A binder for this site on a GCN5 family acetyltransferase from Pontibacillus must deal with two kinds of chemistry at once. Methionine, proline, valine and leucine side chains lie among acidic and basic ones, and covering the nonpolar groups can also strip water from the charges beside them.

Target sequence: MIERLQNNLPDVAKEIIELQKRSYPIEARLLGVKKLPPMADTAEQIENTNEMFFGYREENRLLGVIGCEELREVNVLARLAVHPDYLQQGIASRLLEHLLEEVPLPLEVMTGRSNTPAIELYEKYGFHYEGDSVMTEEGIELVRLVKT

Starting minibinder sequence: SNAKNLTPEEKKEQKELLKEIKELWKEIDKYEERYDELEKEDPEKADSAEILFDWAHSLRRIVEKNNLSPVALRFLRQYFRRLNRRLKRIFPK

Folding the sequences together gives this model.
Amino acid sequence: MIERLQNNLPDVAKEIIELQKRSYPIEARLLGVKKLPPMADTAEQIENTNEMFFGYREENRLLGVIGCEELREVNVLARLAVHPDYLQQGIASRLLEHLLEEVPLPLEVMTGRSNTPAIELYEKYGFHYEGDSVMTEEGIELVRLVKT
Amino acid sequence: SNAKNLTPEEKKEQKELLKEIKELWKEIDKYEERYDELEKEDPEKADSAEILFDWAHSLRRIVEKNNLSPVALRFLRQYFRRLNRRLKRIFPK
Repeated sequence: MIERLQNNLPDVAKEIIELQKRSYPIEARLLGVKKLPPMADTAEQIENTNEMFFGYREENRLLGVIGCEELREVNVLARLAVHPDYLQQGIASRLLEHLLEEVPLPLEVMTGRSNTPAIELYEKYGFHYEGDSVMTEEGIELVRLVKT
Repeated sequence: SNAKNLTPEEKKEQKELLKEIKELWKEIDKYEERYDELEKEDPEKADSAEILFDWAHSLRRIVEKNNLSPVALRFLRQYFRRLNRRLKRIFPK
């Protein structure tokens, strides 16, 4: 059910993009923005990134994806997307558990303060706020959580 | 958040981080100069790049208008690095 995705394959990259197209508008709405940076992704970008992807599949359908990249000796949780029709079924929790088994700590994530479901998930798995928040002119509070 | 009462070490780090961030802005500006060409060749990629430019401009204004602590600047440096990485993958070599 959870597997390392071969994102360099065009069909897999397309699946990731289609999942992100369904999931990120909901997060954007929670944060009060029209667009989030992951919404800029294309299949070509996914094919060519060195980011590590794990996916949750059910009946050969990709229902969730978590991505991790190393940036300056820190592992960054770069994305966590779950198909909106499959929320509240533990998919995000299983993906995060798997990532925590596969990558060394510390692991950091940045999100908006108003993304309460994601923050509650991260805190459940031992992430904590670290550092000051940054407020954008549009009124979005950006926060950083870290598991050490 | 705005920095107050920084130690000499923190002031040095703040200056170094601002220098690095400004170099990242220069890279973003170079991509933005190629926007019209990208839009003609691949409008979908141009739409993607515009999302990243909008975020870069918003966060750049925060850096320019505030005296941010090294903690906040380290996070924003990482954010700008990720924006640049996405832009590099959008624009042809």

All structures and changes in binding described here come from computation, and none from measurement. The binder meets the target mainly through its second and third helices. Each mutant is made from, and compared with, the working design, the best binder up to that point.

## Mutant 1

Swapping L to F at position 76 and R to P at position 89 is predicted to destabilize the complex. Both lie in helix 3. Residue 76 moves from target V134 to M110, while proline touches target E44 instead of packing against Q45 and hydrogen bonding to T49. The whole binder shifts, breaking the salt bridge from its K45 to target E44. Proline may disturb the helix, although the larger ring could also be responsible.

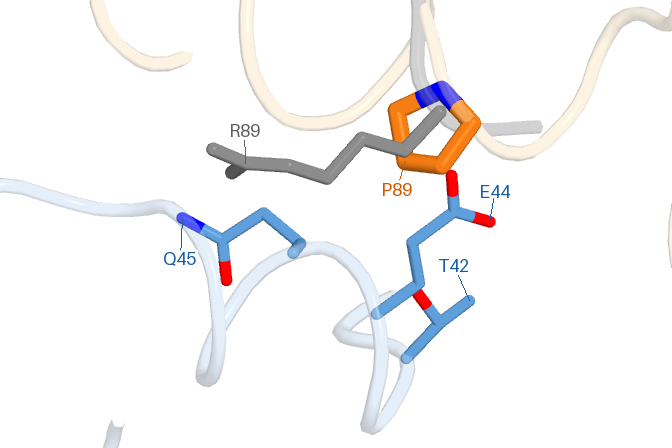
R to P at position 89 near target T42, E44 and Q45, with the old binder laid onto the new pose (old side chain gray, new one orange, target residues blue). These views use one predicted model apiece and draw its polar contacts as dashes; some don't hold up in repeat predictions, and the text doesn't count them.

## Mutant 2

I to E at position 51, V to H at position 71 and R to W at position 82 are together predicted to destabilize the complex severely. No reliable bound arrangement emerges, so only the old contacts offer clues. Binder I51 rests against target K35 and A40, and binder V71 against target G131. Binder R82 pairs with target E69 and hydrogen bonds to the A78 backbone, a double role that tryptophan cannot fill.

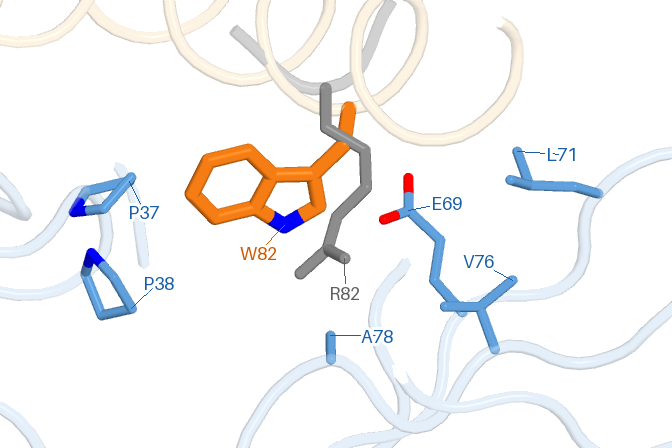
R to W at position 82, with target P37, P38, E69, L71, V76 and A78.

## Mutant 3

A single swap, Q to R at position 78, leaves predicted stability about the same and is not kept. On helix 3, the hydrogen bond to target E108 becomes a salt bridge, and packing moves from target L71 to M110 and R144. The new positive charge also lies close to that of target R144, so repulsion may offset the attraction.

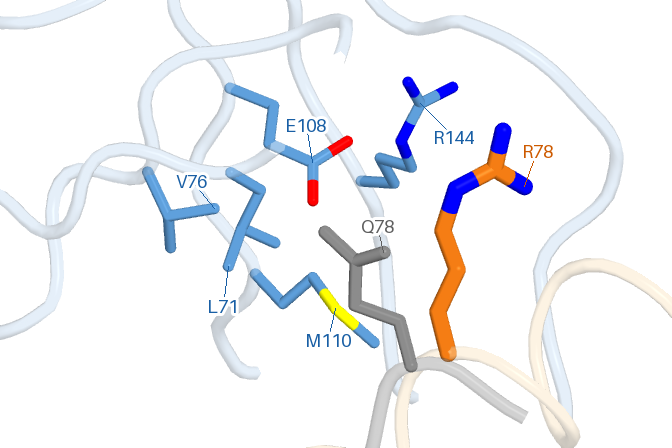
Q to R at position 78, with target L71, V76, E108, M110 and R144.

## Mutant 4

This mutant combines R to K at position 81, R to Q at position 82 and L to S at position 83. It is predicted to destabilize the complex greatly, and its placement is uncertain. Lysine preserves the charge at 81, but glutamine cannot form the salt bridge to target E69, and serine offers target P37 little nonpolar surface. Either loss could weaken the hold of helix 3.

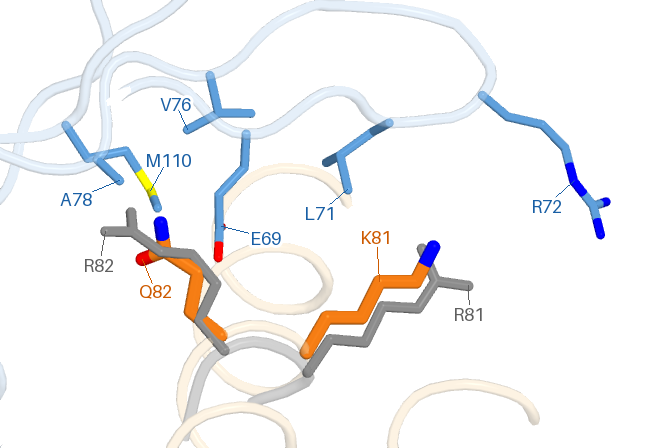
R to Q at position 82 and R to K at position 81, with target E69, L71, R72 and A78.

## Mutant 5

The pairing of V to S at position 71 with R to F at position 89 is predicted to stabilize the complex, and this mutant becomes the working design. Near the start of helix 3, serine keeps valine's contact with target G131 and adds hydrogen bonds to the backbone and side chain of D132. Binder S69 also bonds to that aspartate. At the far end, phenylalanine gives up a hydrogen bond to target T49 but lies across Q45, N48 and T49. Either end could supply the gain.

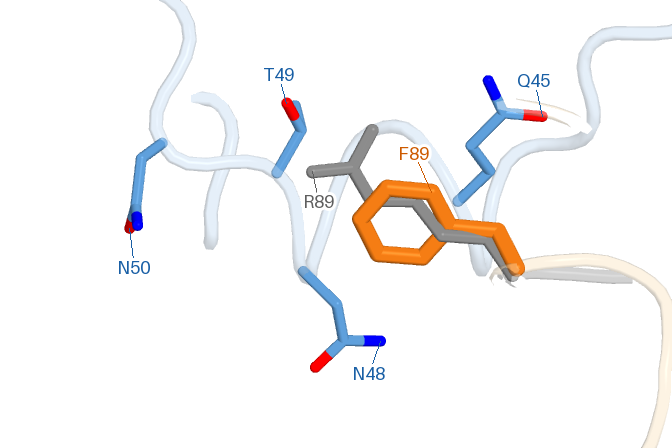
R to F at position 89, with target Q45, N48, T49 and N50.

## Mutant 6

With N to I at position 2, L to V at position 59 and R to V at position 85, the prediction is a less stable complex. Loop residue 2 has no lasting target contact in either form, and binder L59 only grazes target T136 and L142. The clearest direct loss is the salt bridge from binder R85 to target E69, which makes that swap the likeliest cause.

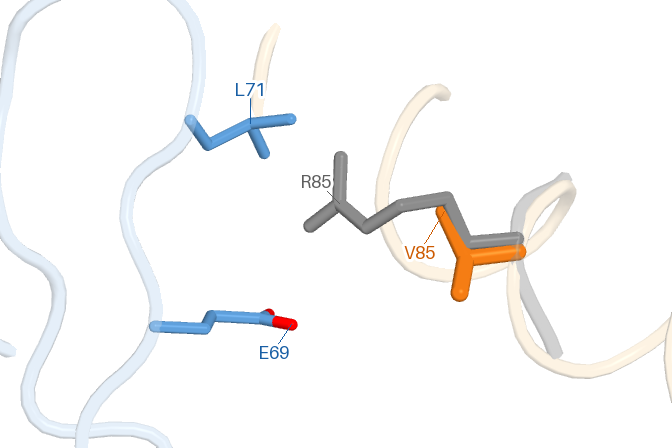
R to V at position 85, with target E69 and L71.

## Mutant 7

Here the swaps are S to V at position 48, R to N at position 61 and S to L at position 71. A large destabilization is predicted. Valine loses the hydrogen bond to the target A40 backbone, asparagine reduces a salt bridge with target E137 to a hydrogen bond, and leucine forfeits the bonds to target D132. These separate polar losses may add up.

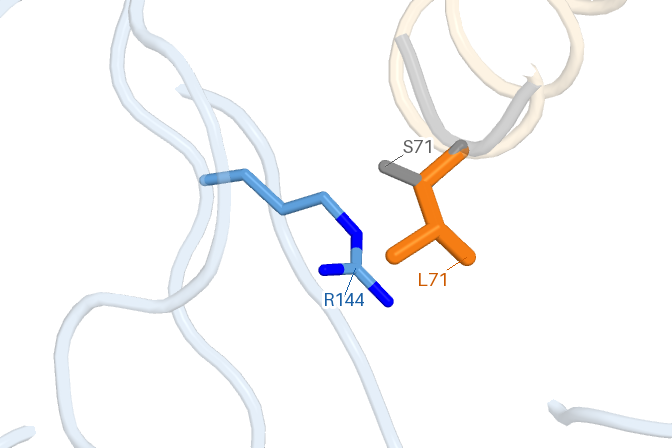
S to L at position 71 near target R144, with the old binder laid onto the new pose.

## Mutant 8

Changing N to R at position 2, K to N at position 45 and I to A at position 51 is predicted to destabilize the complex strongly. Residue 2 still finds no steady partner. In helix 2, asparagine trades a salt bridge with target E44 for hydrogen bonds to T42, E44 and Q45, while alanine loses nearly all of isoleucine's packing against target K35, M39 and A40. Binder L83 and R86 also lose their packing against target P37, suggesting that the whole patch loosens.

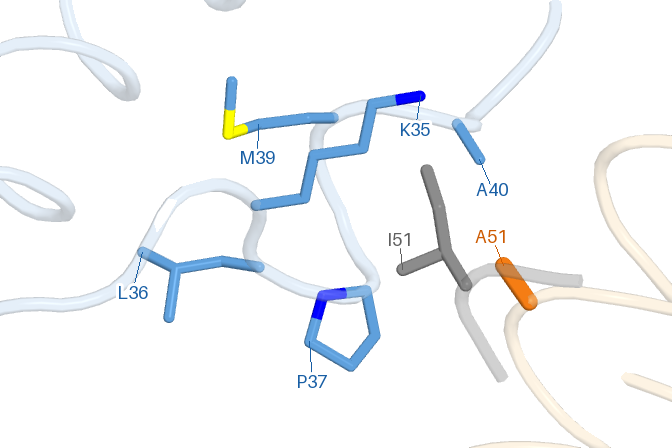
I to A at position 51, with target K35, L36, P37, M39 and A40.

## Mutant 9

R to H at position 61, R to Y at position 86 and F to H at position 89 give a complex predicted to be far less stable. Binder H61 still hydrogen bonds to target E137, and binder Y86 still touches target P37, but the salt bridges to target E137 and D41 are gone. Residue 89 no longer reaches target T49. Contact without a complementary charge appears to serve these acidic spots poorly.

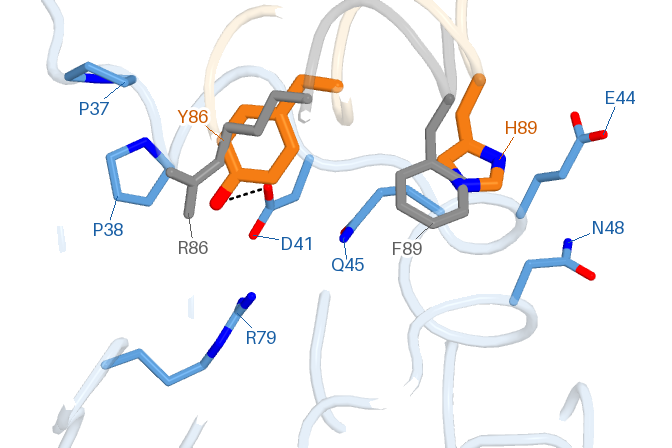
R to Y at position 86 and F to H at position 89, with target P37, P38, D41, Q45 and N48.

## Mutant 10

Swapping L to E at position 52 and F to G at position 75 is predicted to destabilize the complex. Glutamate keeps leucine's contact with target A40 but leaves P37, and brings a charge to a nonpolar spot. Glycine removes a ring that covers target M110, V134, L142, V143 and R144. Lost packing probably matters, as may glycine's low tendency to form helix.

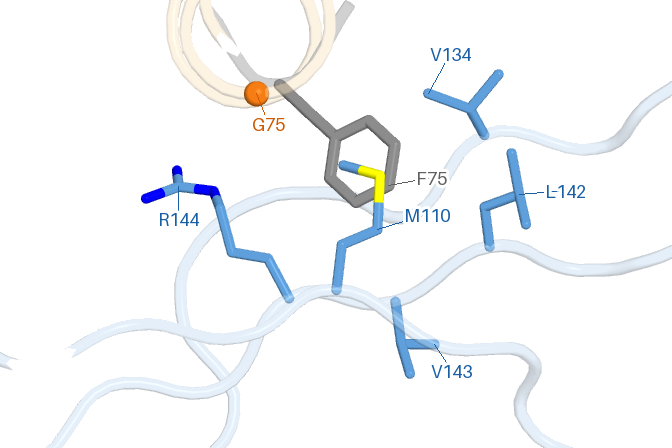
F to G at position 75, with target M110, V134, L142, V143 and R144.

## Mutant 11

On its own, S to M at position 71 is predicted to destabilize the complex. Methionine reaches target E130 but abandons G131 and the hydrogen bonds to D132. Because no other swap is involved, this is the cleanest indication that this target loop favors a small hydrogen-bonding partner.

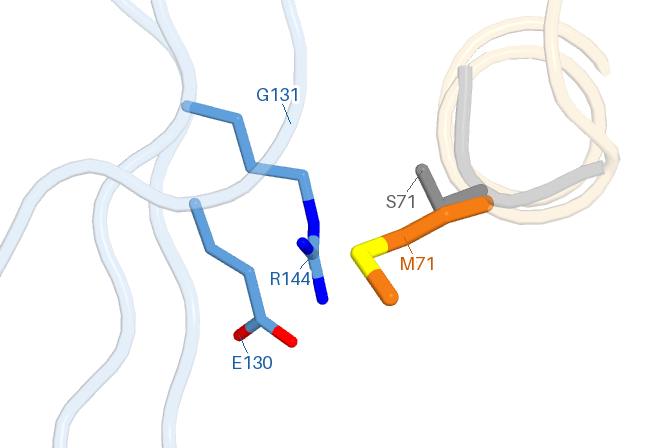
S to M at position 71 near target E130, G131 and R144, with the old binder laid onto the new pose.

## Mutant 12

For S to V at position 48, R to N at position 85 and R to V at position 86, the predicted destabilization is severe. The binder cannot be placed reliably. In the working design, S48 bonds to the target A40 backbone, and the two arginines pair with target E69 and D41. Removing both charges, along with the packing of binder R86 against target P37 and P38, plausibly unseats helix 3.

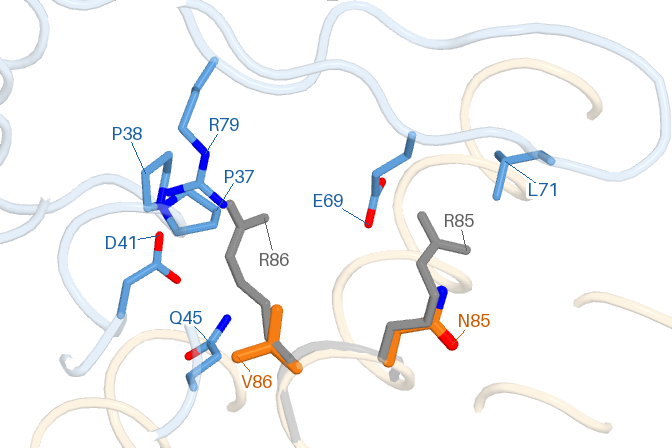
R to V at position 86 and R to N at position 85 near target P37, P38, D41 and E69, with the mutant laid onto the earlier design's pose.

## Mutant 13

The lone swap of F to L at position 75 is predicted to stabilize the complex and is carried forward. Leucine lets go of target V134 but keeps M110, L142, V143 and R144. Meanwhile, binder W55 gains target I140, and binder Y79 moves from target P37 to M110 and L142. A somewhat smaller nonpolar side chain may let these aromatic residues settle against the target's strands without leaving the gap that glycine would.

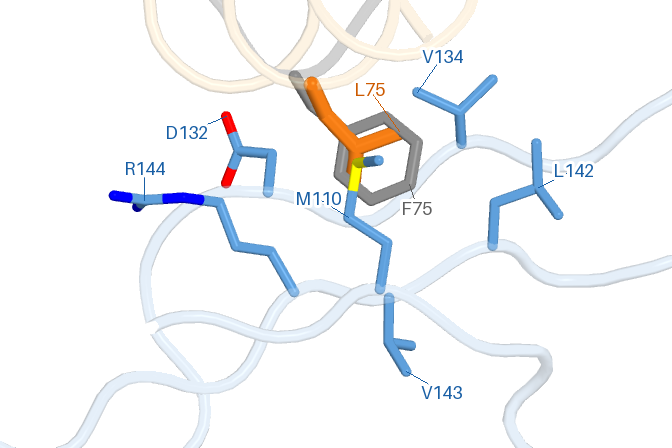
F to L at position 75, with target M110, D132, V134, L142, V143 and R144.

## Mutant 14

Going from F to W at position 89 has essentially no effect on predicted stability, so phenylalanine stays. Both rings lie against target Q45 and N48, and tryptophan also reaches E44. Extra ring area seems to bring little on this polar helix surface.

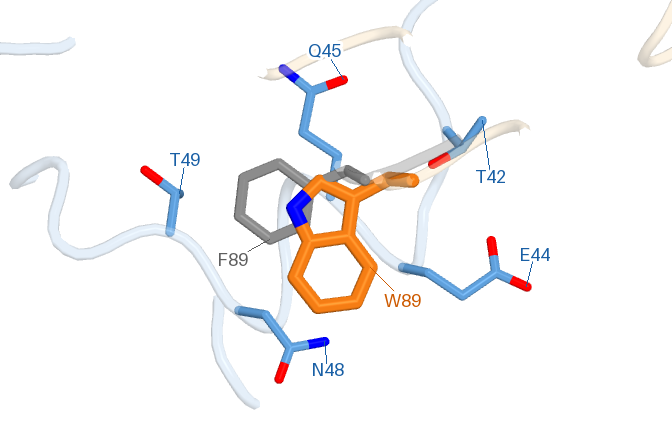
F to W at position 89, with target T42, E44, Q45, N48 and T49.

## Mutant 15

Together, I to W at position 51, R to E at position 86 and F to Y at position 89 are predicted to destabilize the complex greatly. Residue 51 still touches target K35, and residue 89 still touches target Q45 and N48. At 86, however, a salt bridge to target D41 gives way to two neighboring negative charges, the most likely source of the penalty. Binder K65 also loses its pairing with target E137.

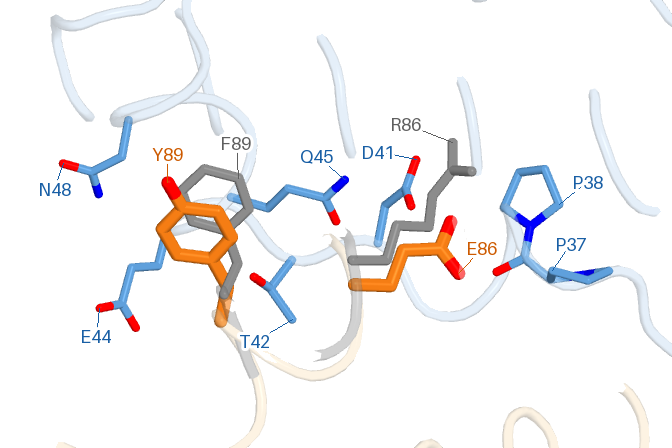
R to E at position 86 and F to Y at position 89, with target P37, D41, Q45 and N48.

## Mutant 16

This mutant combines S to L at position 48, I to A at position 62 and L to F at position 83. It is predicted to stabilize the complex, and all three swaps enter the working design. Serine at this stage touches target A40 without a hydrogen bond, so leucine may improve the packing at little cost. Phenylalanine takes over the contact with target P37, while alanine gives up target T136. Elsewhere, binder W55 gains target L142 and binder R82 regains its salt bridge to target E69. No single swap can be credited.

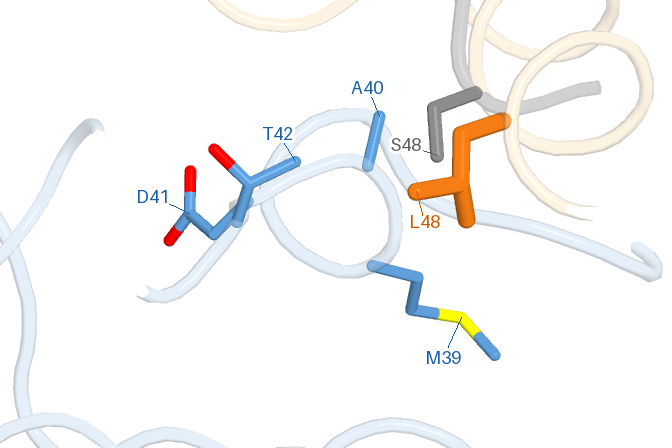
S to L at position 48, with target M39, A40, D41 and T42.

## Mutant 17

S to R at position 1, I to S at position 51 and R to V at position 61 are jointly predicted to destabilize the complex. Residue 1 largely withdraws from target D132, residue 51 keeps target K35 but loses M39, and valine touches target E137 without the former salt bridges to E137 and E138. Binder W55 also leaves target I140 and L142, so both charge and packing may contribute.

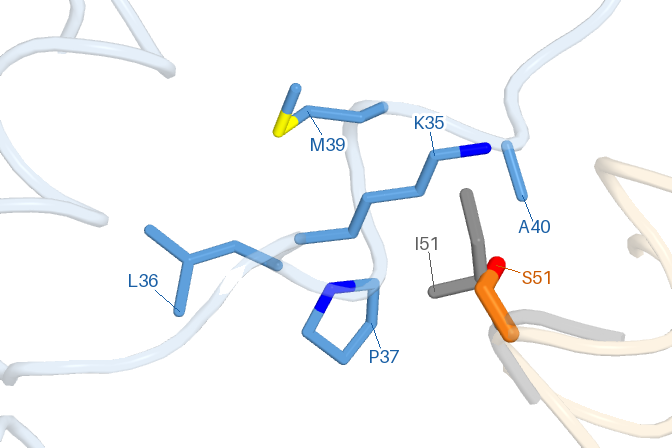
I to S at position 51, with target K35, L36, P37, M39 and A40.

## What the site asks of a binder

Mutant 16 is the best design of the series, with a complex predicted to be far more stable than the starting one. It differs from the start in carrying L48, A62, S71, L75, F83 and F89.

Final sequence: SNAKNLTPEEKKEQKELLKEIKELWKEIDKYEERYDELEKEDPEKADLAEILFDWAHSLRRAVEKNNLSPSALRLLRQYFRRFNRRLKFIFPK

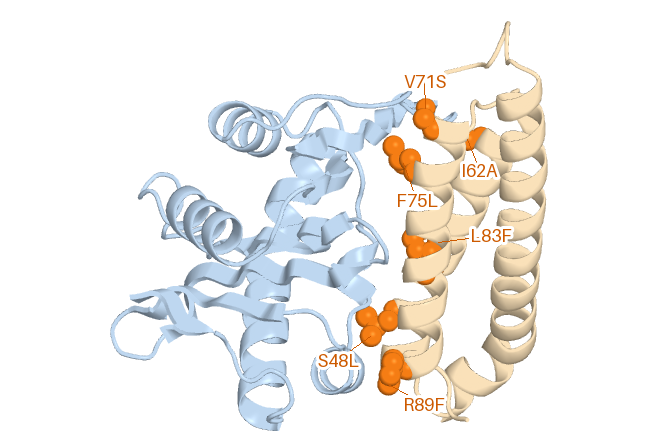
The whole final complex, with the target pale blue, the binder pale orange and side chains that differ from the start as orange spheres.

The predictions favor a nonpolar center. Binder L48, I51, L52 and F83 cover the target stretch from K35 to A40, while binder W55 spans from target P37 to I140 and L142. Binder L75 and Y79 cover target M110 and L142, with leucine preferred to phenylalanine at 75. Phenylalanine suffices at binder position 89, where tryptophan brings no clear benefit.

Around this center, they favor partners for the target's acidic groups: serine at binder position 71 for target D132, arginines at 82 and 85 for target E69, arginine at 86 for target D41, and positive side chains at 61 and 65 for target E137. Every mutant that replaces binder R82 or R86 fares far worse, although always alongside other swaps.

The predictions argue against a long nonpolar side chain at binder position 71. With less certainty, since the swaps come in groups, they also argue against neutralizing or reversing the paired arginines, replacing isoleucine at 51, and introducing glutamate at 52, glycine at 75 or proline at 89.